# Fitting a minibinder to an arginine-rich site on a class IV aminotransferase

A site crowded with arginine and lysine invites an acidic binder, but this one also holds carboxylates and hydrophobic patches, so a charge that suits one spot may be repelled at the next. The target is a class IV aminotransferase from Burkholderiales, and the binder is a helical miniprotein of 68 residues. All structures and outcomes here are computed, not measured, and real binding may differ.

Target sequence: MNTNLEILETLALKEGRWQNWALHWARLQITAQHFRYPLMQMQLESDMERMARQTHAMGEWRVRLALSITGEVQITAEPLPPTVQPVALQLAHQPIANAVAHSDVVLFKTSVRQHYDAFKPRSAGIFDIVLFNEDGQITEGTRGNIAVQLDGRWVTPPLQCGLLPGVGRALALSQGRLTEQVVTLQEASHASGWAFINSLRGWLDARLIA

Starting binder: MKKLSDKYSDKELELFEKHWPILSNFAKEKGLLKGDDPDELLKILKEKGISVEEFLEKANKYYEEEDF

In silico complex, binder last:
């Protein structure tokens, strides 16, 4: 186990308002409990409130929370420019191994991400890579969840395919915008639409590039 | 007047070309680059005093840290 492992949350701060914090807090709490990291809610939220009211009160920010094994949370922010849509997605050349897909490093958001090193964009302009498992089922991107339009319905792979339960995915499911459905590679080849979803960027219209 | 590419070592240019997809995507997402012109990005990095290796390191960290 990597003793320098950090538990990560990346979320948007827009005009002094934290986006989806309740969902991000719930996930952070679950992940911290799983790895047995101390998590000091009042201290973290106090630091976040100070940032939102003082140094980053205006504009849109990409904010990283990194929880260390000591319970300290490093908070860093940078400008979040708009994402040009549609984003280009590219199907992976090989499956993600089932042992990896169902492992802690996929199911929980941490600083351990070497398993994604084989899944880098192969040309300029590719926003992310669409992964699939050894059973030929679409799973996720490397930095977001995937939605596919099949027969007029938007669907997203269920957790059992091997994916991180993203905050943006959870929100879209709760709003009835998505339902869970296994998407095979054959079904994906007939998809009428693609979307990339994470909390930071929201729902992005996407297209799959050959 | 020499081309901008003549101001970098062969090894630095090789690293840049090898990792161009990630470097260009990162630069665009940061608002530093609007098109796909590698010479434009090299010029920007030189003006900012950032080596290709340093920029690649920043790009990899940026993508590793993005959350679902």
């Amino acid at each position: 186990m990597n003793t320098n492992l950090e538990i990560l949350e990346t979320l948007a701060l827009k005009e002094g308002r934290w986006q989806n914090w309740a969902l991000h807090w719930a996930r952070l709490q679950i992940t911290a409990q799983h790895f047995r990291y101390p998590l000091m809610q009042m201290q973290l939220e106090s630091d976040m409130e100070r940032m939102a009211r003082q140094t980053h009160a205006m504009g849109e920010w990409r904010v990283r929370l990194a929880l260390s094994i000591t319970g300290e949370v490093q908070i860093t922010a940078e400008p979040l420019p708009p994402t040009v849509q549609p984003v280009a997605l590219q199907l992976a050349h090989q499956p993600i191994a089932n042992a990896v897909a169902h492992s802690d490093v996929v199911l929980f958001k941490t600083s351990v991400r070497q398993h994604y090193d084989a899944f880098k964009p192969r040309s300029a302009g590719i926003f992310d890579i669409v992964l699939f498992n050894e059973d030929g089922q679409i799973t996720e991107g490397t930095r977001g969840n995937i939605a596919v339009q099949l027969d007029g319905r938007w669907v997203t792979p269920p957790l059992q395919c091997g994916l991180l339960p993203g905050v943006g995915r959870a929100l879209a499911l709760s709003q009835g915008r998505l339902t869970e459905q296994v998407v095979t590679l054959q079904e994906a080849s007939h998809a009428s639409g693609w979307a990339f979803i994470n909390s930071l960027r929201g729902w992005l219209d996407a297209r799959l590039i050959a | 007047m020499k081309k901008l590419s003549d101001k970098y070592s062969d090894k630095e240019l090789e690293l840049f070309e090898k990792h161009w997809p990630i470097l260009s995507n990162f630069a665009k997402e940061k608002g530093l680059l609007k098109g796909d012109d590698p010479d434009e990005l090299l010029k920007i990095l030189k003006e900012k005093g950032i080596s290709v290796e340093e920029f690649l390191e920043k790009a990899n960290k940026y993508y590793e840290e993005e959350d679902f």

The binder engages through helix 1, helix 3 and its C-terminal tail. Each design is made from the running best, initially the starting binder, and compared with it.

## 1. E29G

The predicted consequence of E29G is weakened binding. On binder helix 1, E29 rests against target F127 and forms salt bridges with target R143 and R201. With glycine there, the model cannot place the binder reliably. Losing the carboxylate is a likely cause, and glycine may also loosen the helix. The mutation is dropped.

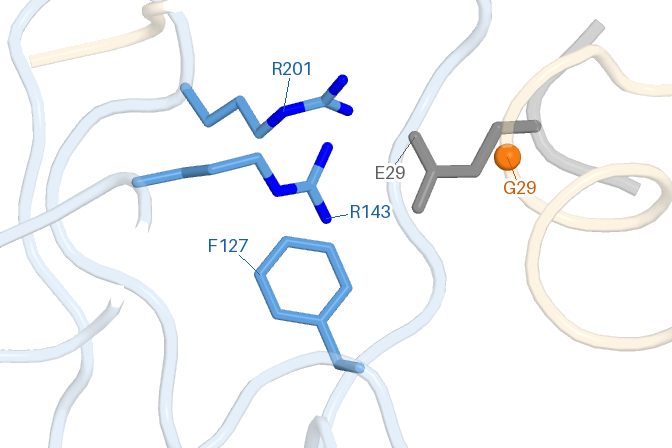
E29G beside target F127, R143 and R201, with the old side chain in gray, the new one in orange and target residues in blue. The close-ups each come from a single predicted structure, whose polar contacts are dashed; a bond that most other predictions lack is treated as absent in the text.

## 2. I22L

In the I22L variant, modelled binding is about as strong as in the running best. Binder I22, also on helix 1, leans on target K120, whereas leucine finds no lasting partner. That contact seems to contribute little, and I22 stays.

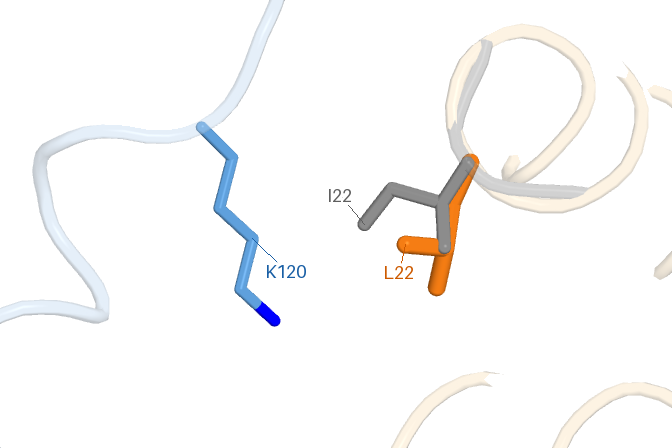
I22L next to target K120.

## 3. I22Q+E65Y+E66S

Per the prediction, I22Q+E65Y+E66S appears roughly neutral. Binder Q22 only grazes target K120, and Y65 keeps the packing against target R64 without the salt bridge. In the tail, S66 gives up the salt bridges to target R143 and R201 and hydrogen bonds to K109 and R113.

Meanwhile, binder D67 moves away from target E9 and pairs with target R62 and R143. A neighbouring acid may therefore be covering for the lost glutamate. None of these mutations is kept.

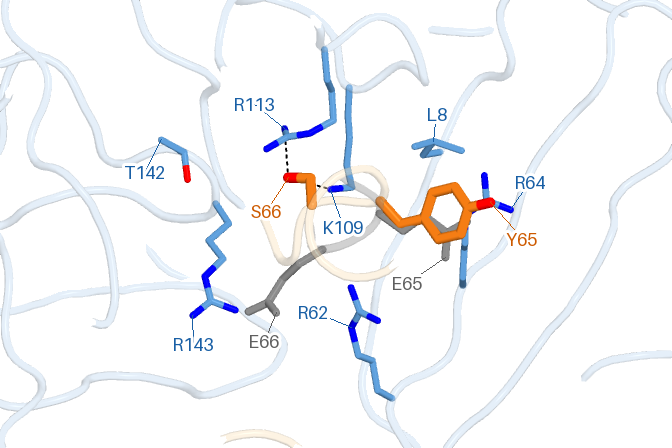
E66S and E65Y among target R62, R64, K109, R113 and R143.

## 4. W20S

The expected consequence of W20S is essentially preserved binding. Binder W20 on helix 1 lies against target A124, and serine loses that contact. Despite its size, the tryptophan does not seem to be an anchor. The starting binder remains the running best.

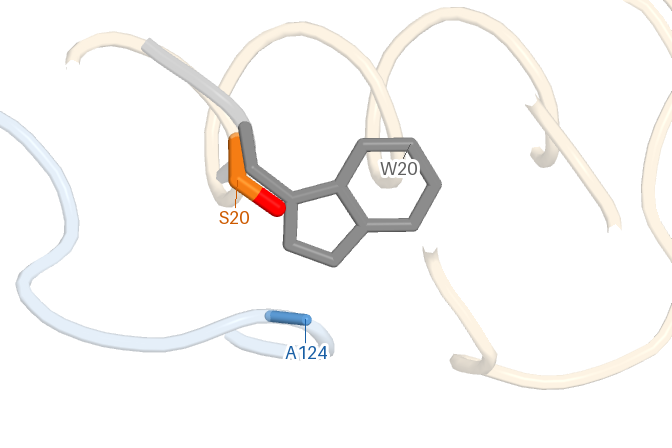
W20S next to target A124.

## 5. D67R

In the D67R variant, predicted binding is far stronger than in the running best. Binder D67 pairs with target R27 but also sits near the like-charged E9. Arginine reaches a different patch, forming a salt bridge with target E140, hydrogen bonding to Y116 and the backbone of V105 and V106, and lying along Y116, T142, R143 and L164.

Relief from repulsion and a well-partnered guanidinium plausibly explain the gain, although contacts also shift elsewhere, with binder E29 losing its bridge to target R143. D67R is carried forward.

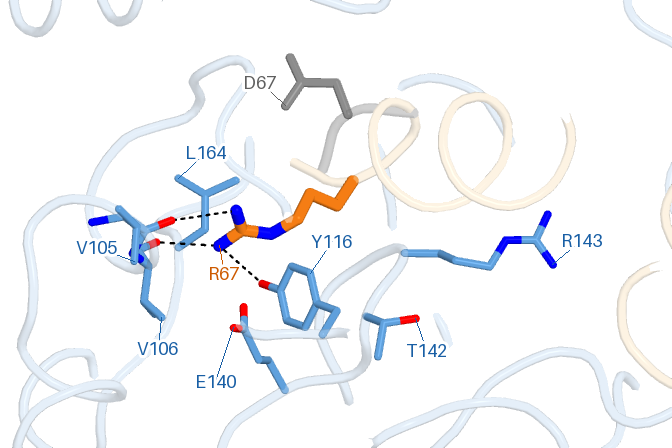
D67R with target V105, V106, Y116, E140, T142, R143 and L164.

## 6. K30Y+Y63F+F68M

In the model, K30Y+Y63F+F68M appears to compromise binding severely. Binder Y30 replaces a salt bridge to target E78 with a hydrogen bond and packing, while F63 still touches target R143. The binder's terminal F68, which in the running best lies against target T10, R27 and G166, becomes a methionine against E140, G144 and L164. The lost charge pair or the lost ring could be responsible, but their effects cannot be separated. All three are discarded.

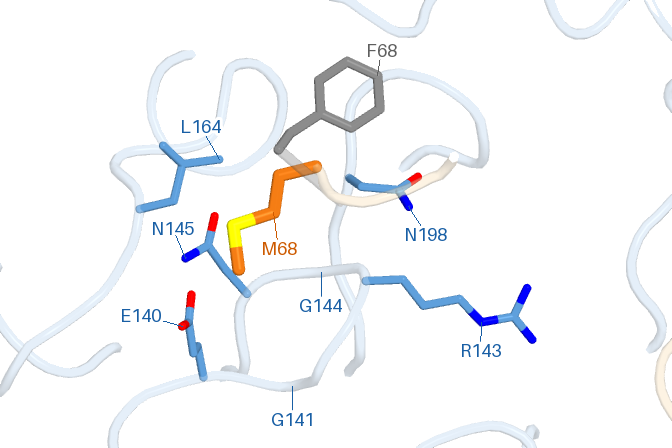
F68M near target E140, G144, N145 and L164.

## 7. K30R+E66K

The computed consequence of K30R+E66K is greatly weakened binding. No dependable arrangement of the complex emerges. K30R conserves the charge that pairs with target E78, but E66K reverses one that bridges target R62, R143 and R201. A lysine facing those arginines is the likelier culprit, though it is not tested alone. The running best is unchanged.

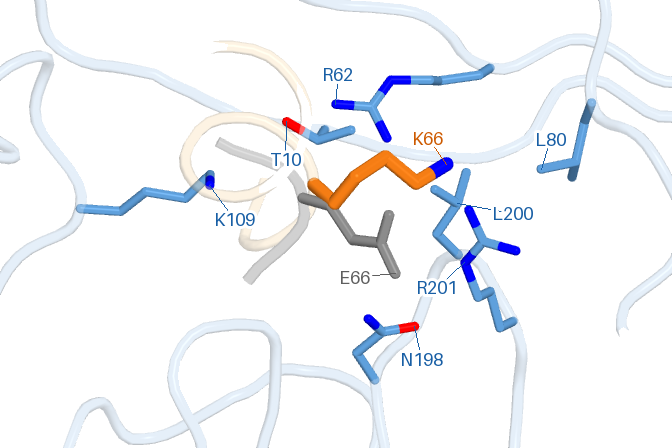
E66K laid onto the earlier design's pose, near target R62, K109, N198 and R201.

## 8. Y63Q

With Y63Q, the bond with the target is predicted to be weaker than in the running best. On binder helix 3, both tyrosine and glutamine contact target R143, and binder E29 even regains its salt bridge to that arginine. The contacts do not explain the decline, though a flat ring may suit the arginine better than a flexible amide. Y63 stays.

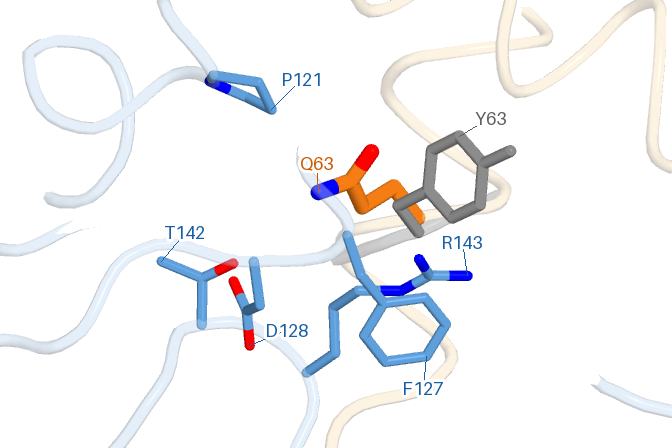
Y63Q with target P121, F127, D128, T142 and R143.

## 9. E57N+E64D+E66K

Per the calculation, E57N+E64D+E66K appears to compromise binding badly. The binder no longer settles into a credible position. E57N removes an acid that pairs with target R113, E64D shortens one that pairs with target R113 and K120, and E66K again points a positive charge at the arginine cluster. Sharing E66K with design 7 adds to the suspicion without proving it. The set is dropped.

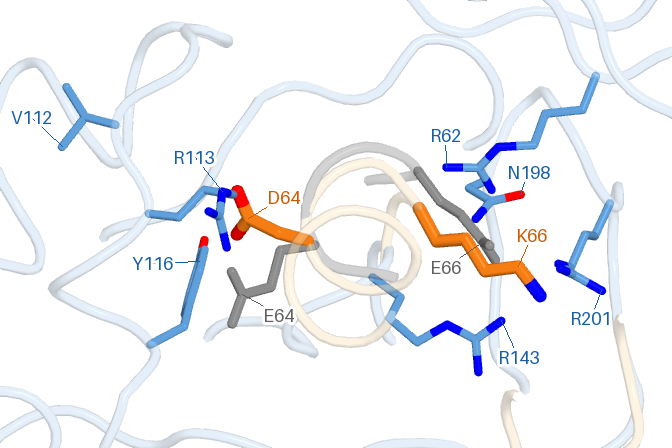
E66K and E64D laid onto the earlier design's pose, with target R62, R113, Y116, R143 and R201.

## 10. Y63F+E64K+R67K

The predicted result of Y63F+E64K+R67K is much weaker binding. Binder F63 stays against target R143, while K64 trades salt bridges with target R113 and K120 for one with D117. Binder K67 still pairs with target E140, but loses the hydrogen bonds to the V105 and V106 backbone and sits near the positive R113. Lysine cannot reproduce arginine's spread of hydrogen bonds, which may compound the charge reversal at 64. Nothing is kept.

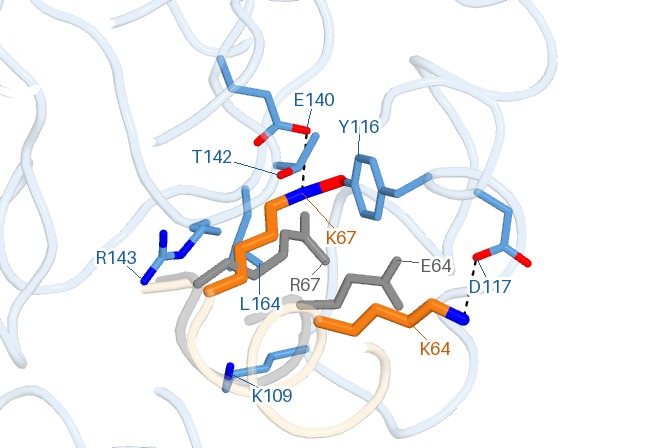
R67K and E64K with target K109, Y116, D117 and E140.

## 11. E29K

In the E29K variant, computed binding is far weaker than in the running best. Binder E29 touches target P81 and pairs with R201, and lysine leaves the binder's placement uncertain. Together with E29G, this suggests that the acid itself matters, with a positive charge probably adding repulsion. E29 is retained.

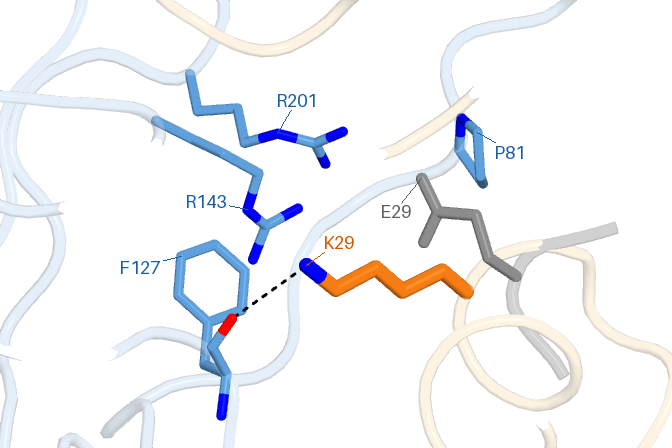
E29K near target P81, F127, R143 and R201.

## 12. N25Q+R67E

As modelled, N25Q+R67E appears to compromise binding heavily. On binder helix 1, Q25 exchanges hydrogen bonds to the backbone of target G125 and I126 for packing against I126 and F127. Binder E67 abandons the target E140 patch for R62, R143 and R201, which binder E66 already serves in the running best. The new salt bridges may thus add little to offset what the arginine supplied. Both mutations are rejected.

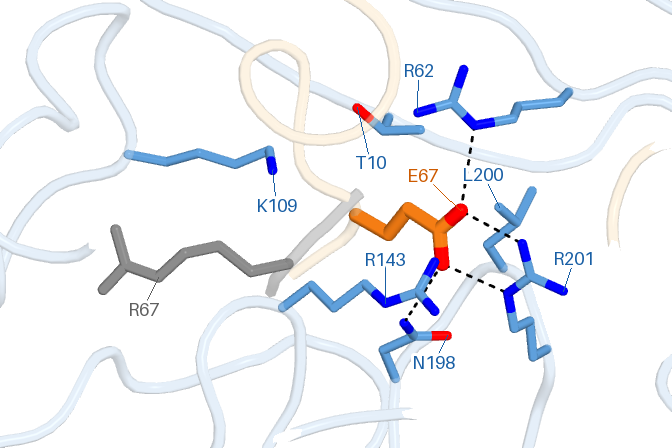
R67E among target R62, R143, N198, L200 and R201.

## 13. N25F+L33F+R67T

The expected consequence of N25F+L33F+R67T is strengthened binding. Binder F25 swaps hydrogen bonds to the target backbone for packing against F127 and R143, while loop position 33 makes no persistent contact before or after. Binder T67 nestles against target L8, E9, T10 and K109, hydrogen bonding to R27 and the T10 backbone. This is roughly where D67 sat, now without a negative charge beside target E9.

Binder Y63 also gains packing against target P121 and hydrogen bonds to D128 and the F127 backbone. No single mutation can take the credit, and all three enter the running best.

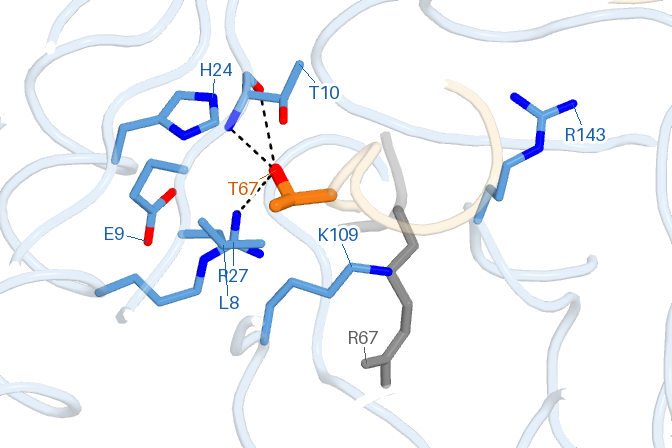
R67T with target L8, E9, T10, R27 and K109.

## 14. F25W+F68Y

With F25W+F68Y, predicted binding is about as strong as in the running best. Binder W25 keeps target R143 but loses F127. Binder F68 now occupies a pocket lined by target E140, T142, R143, G144, N145 and L164, and tyrosine sits similarly, adding a hydrogen bond to E140. Either both swaps are tolerated or their effects cancel. The phenylalanines stay.

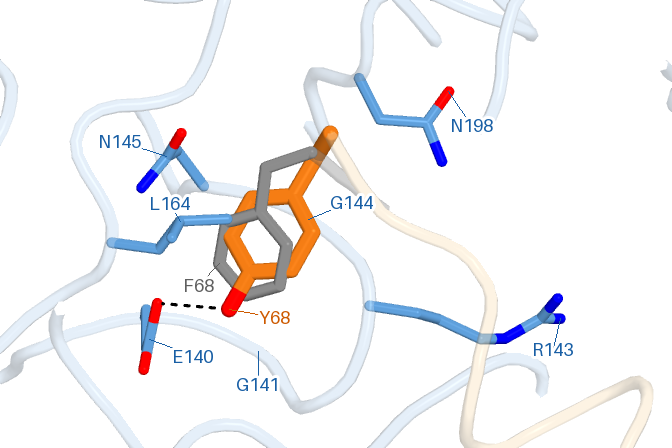
F68Y among target E140, R143, G144, N145, L164 and N198.

## 15. P21A+Y62W+F68W

Per the prediction, P21A+Y62W+F68W appears to compromise binding sharply. Binder A21 still meets the target loop around P121, and W62 keeps target R62 but loses E78. Binder W68 stays in the terminal pocket and hydrogen bonds to target E140. These modest contact changes do not account for so large a drop, though the bulkier rings may introduce strain. The mutations are left behind.

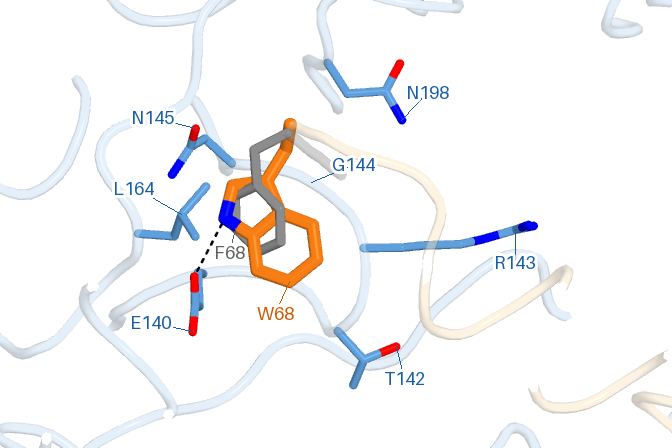
F68W among target E140, T142, R143, G144, N145 and L164.

## 16. E65F

The modelled consequence of E65F is greatly weakened binding. At the end of binder helix 3, E65 touches target L8 and forms a salt bridge with target R64. Phenylalanine lies against that arginine without balancing its charge, and binder Y62 and E64 lose contacts with target E78 and K109, respectively.

The salt bridge probably matters here. However, E65Y was tolerated in design 3 alongside other mutations and a different tail, so the need may depend on context. E65 stays.

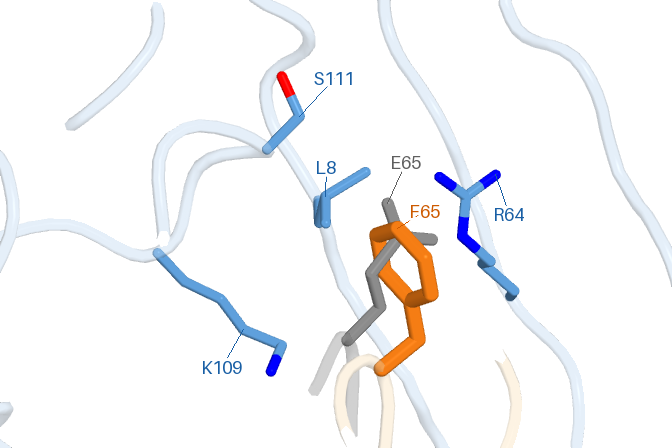
E65F with target L8, R64, K109 and S111.

## 17. L56V+N60R

In the L56V+N60R variant, predicted binding is stronger than in the running best. Both positions are on binder helix 3, and 56 has no stable target contact with either side chain. Where binder N60 only brushes target K120, R60 forms a salt bridge with target D117, despite the positive K120 nearby. Binder Y63 gains a backbone hydrogen bond to target R143, while binder E65 loses one to target T10. The new charge pair is a plausible cause, though V56 could contribute indirectly. Both are kept.

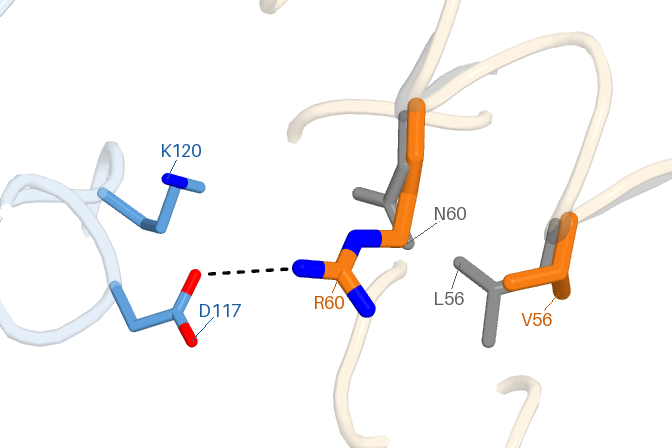
N60R and L56V with target D117 and K120.

## The resulting binder

Design 17 is the best overall. It carries N25F+L33F+L56V+N60R+D67T relative to the starting binder and is predicted to bind far better, with a confidently modelled interface.

Final sequence: MKKLSDKYSDKELELFEKHWPILSFFAKEKGLFKGDDPDELLKILKEKGISVEEFVEKARKYYEEETF

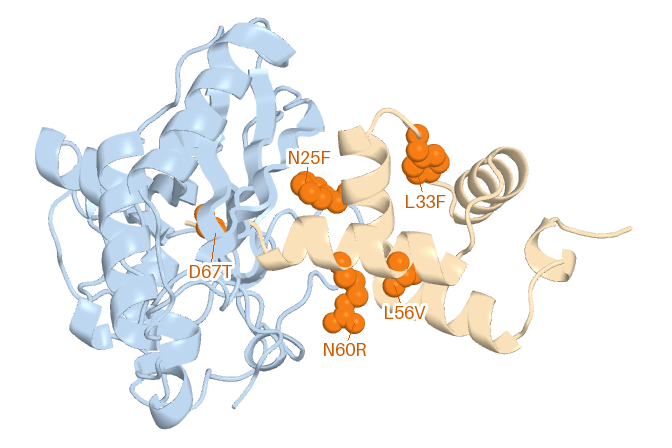
The whole final complex, with the target in pale blue, the binder in pale orange and side chains that differ from the start as orange spheres.

## What this target wants from a binder

The predictions favor acids facing the target's arginines: binder E29 at target R201, binder E65 at target R64, and binder E66 amid target R62, R143 and R201. Binder position 67 does better without an acid, using either arginine to reach target E140 or, in combination with F25 and F33, threonine to hydrogen bond with target T10 and R27.

They also favor aromatic rings around target R143, supplied by binder F25, Y63 and F68, although only Y63 is tested alone. Binder R60, introduced with V56, adds a partner for target D117.

The changes to avoid are lysine at binder position 29 or 66, glycine at 29, glutamine at 63 and phenylalanine at 65. Combinations containing methionine or tryptophan at 68, or lysine or glutamate at 67, also fare poorly, though, as with K66, the blame may be shared. Across this mostly basic site, the predictions favor matching each charge to its immediate neighbours.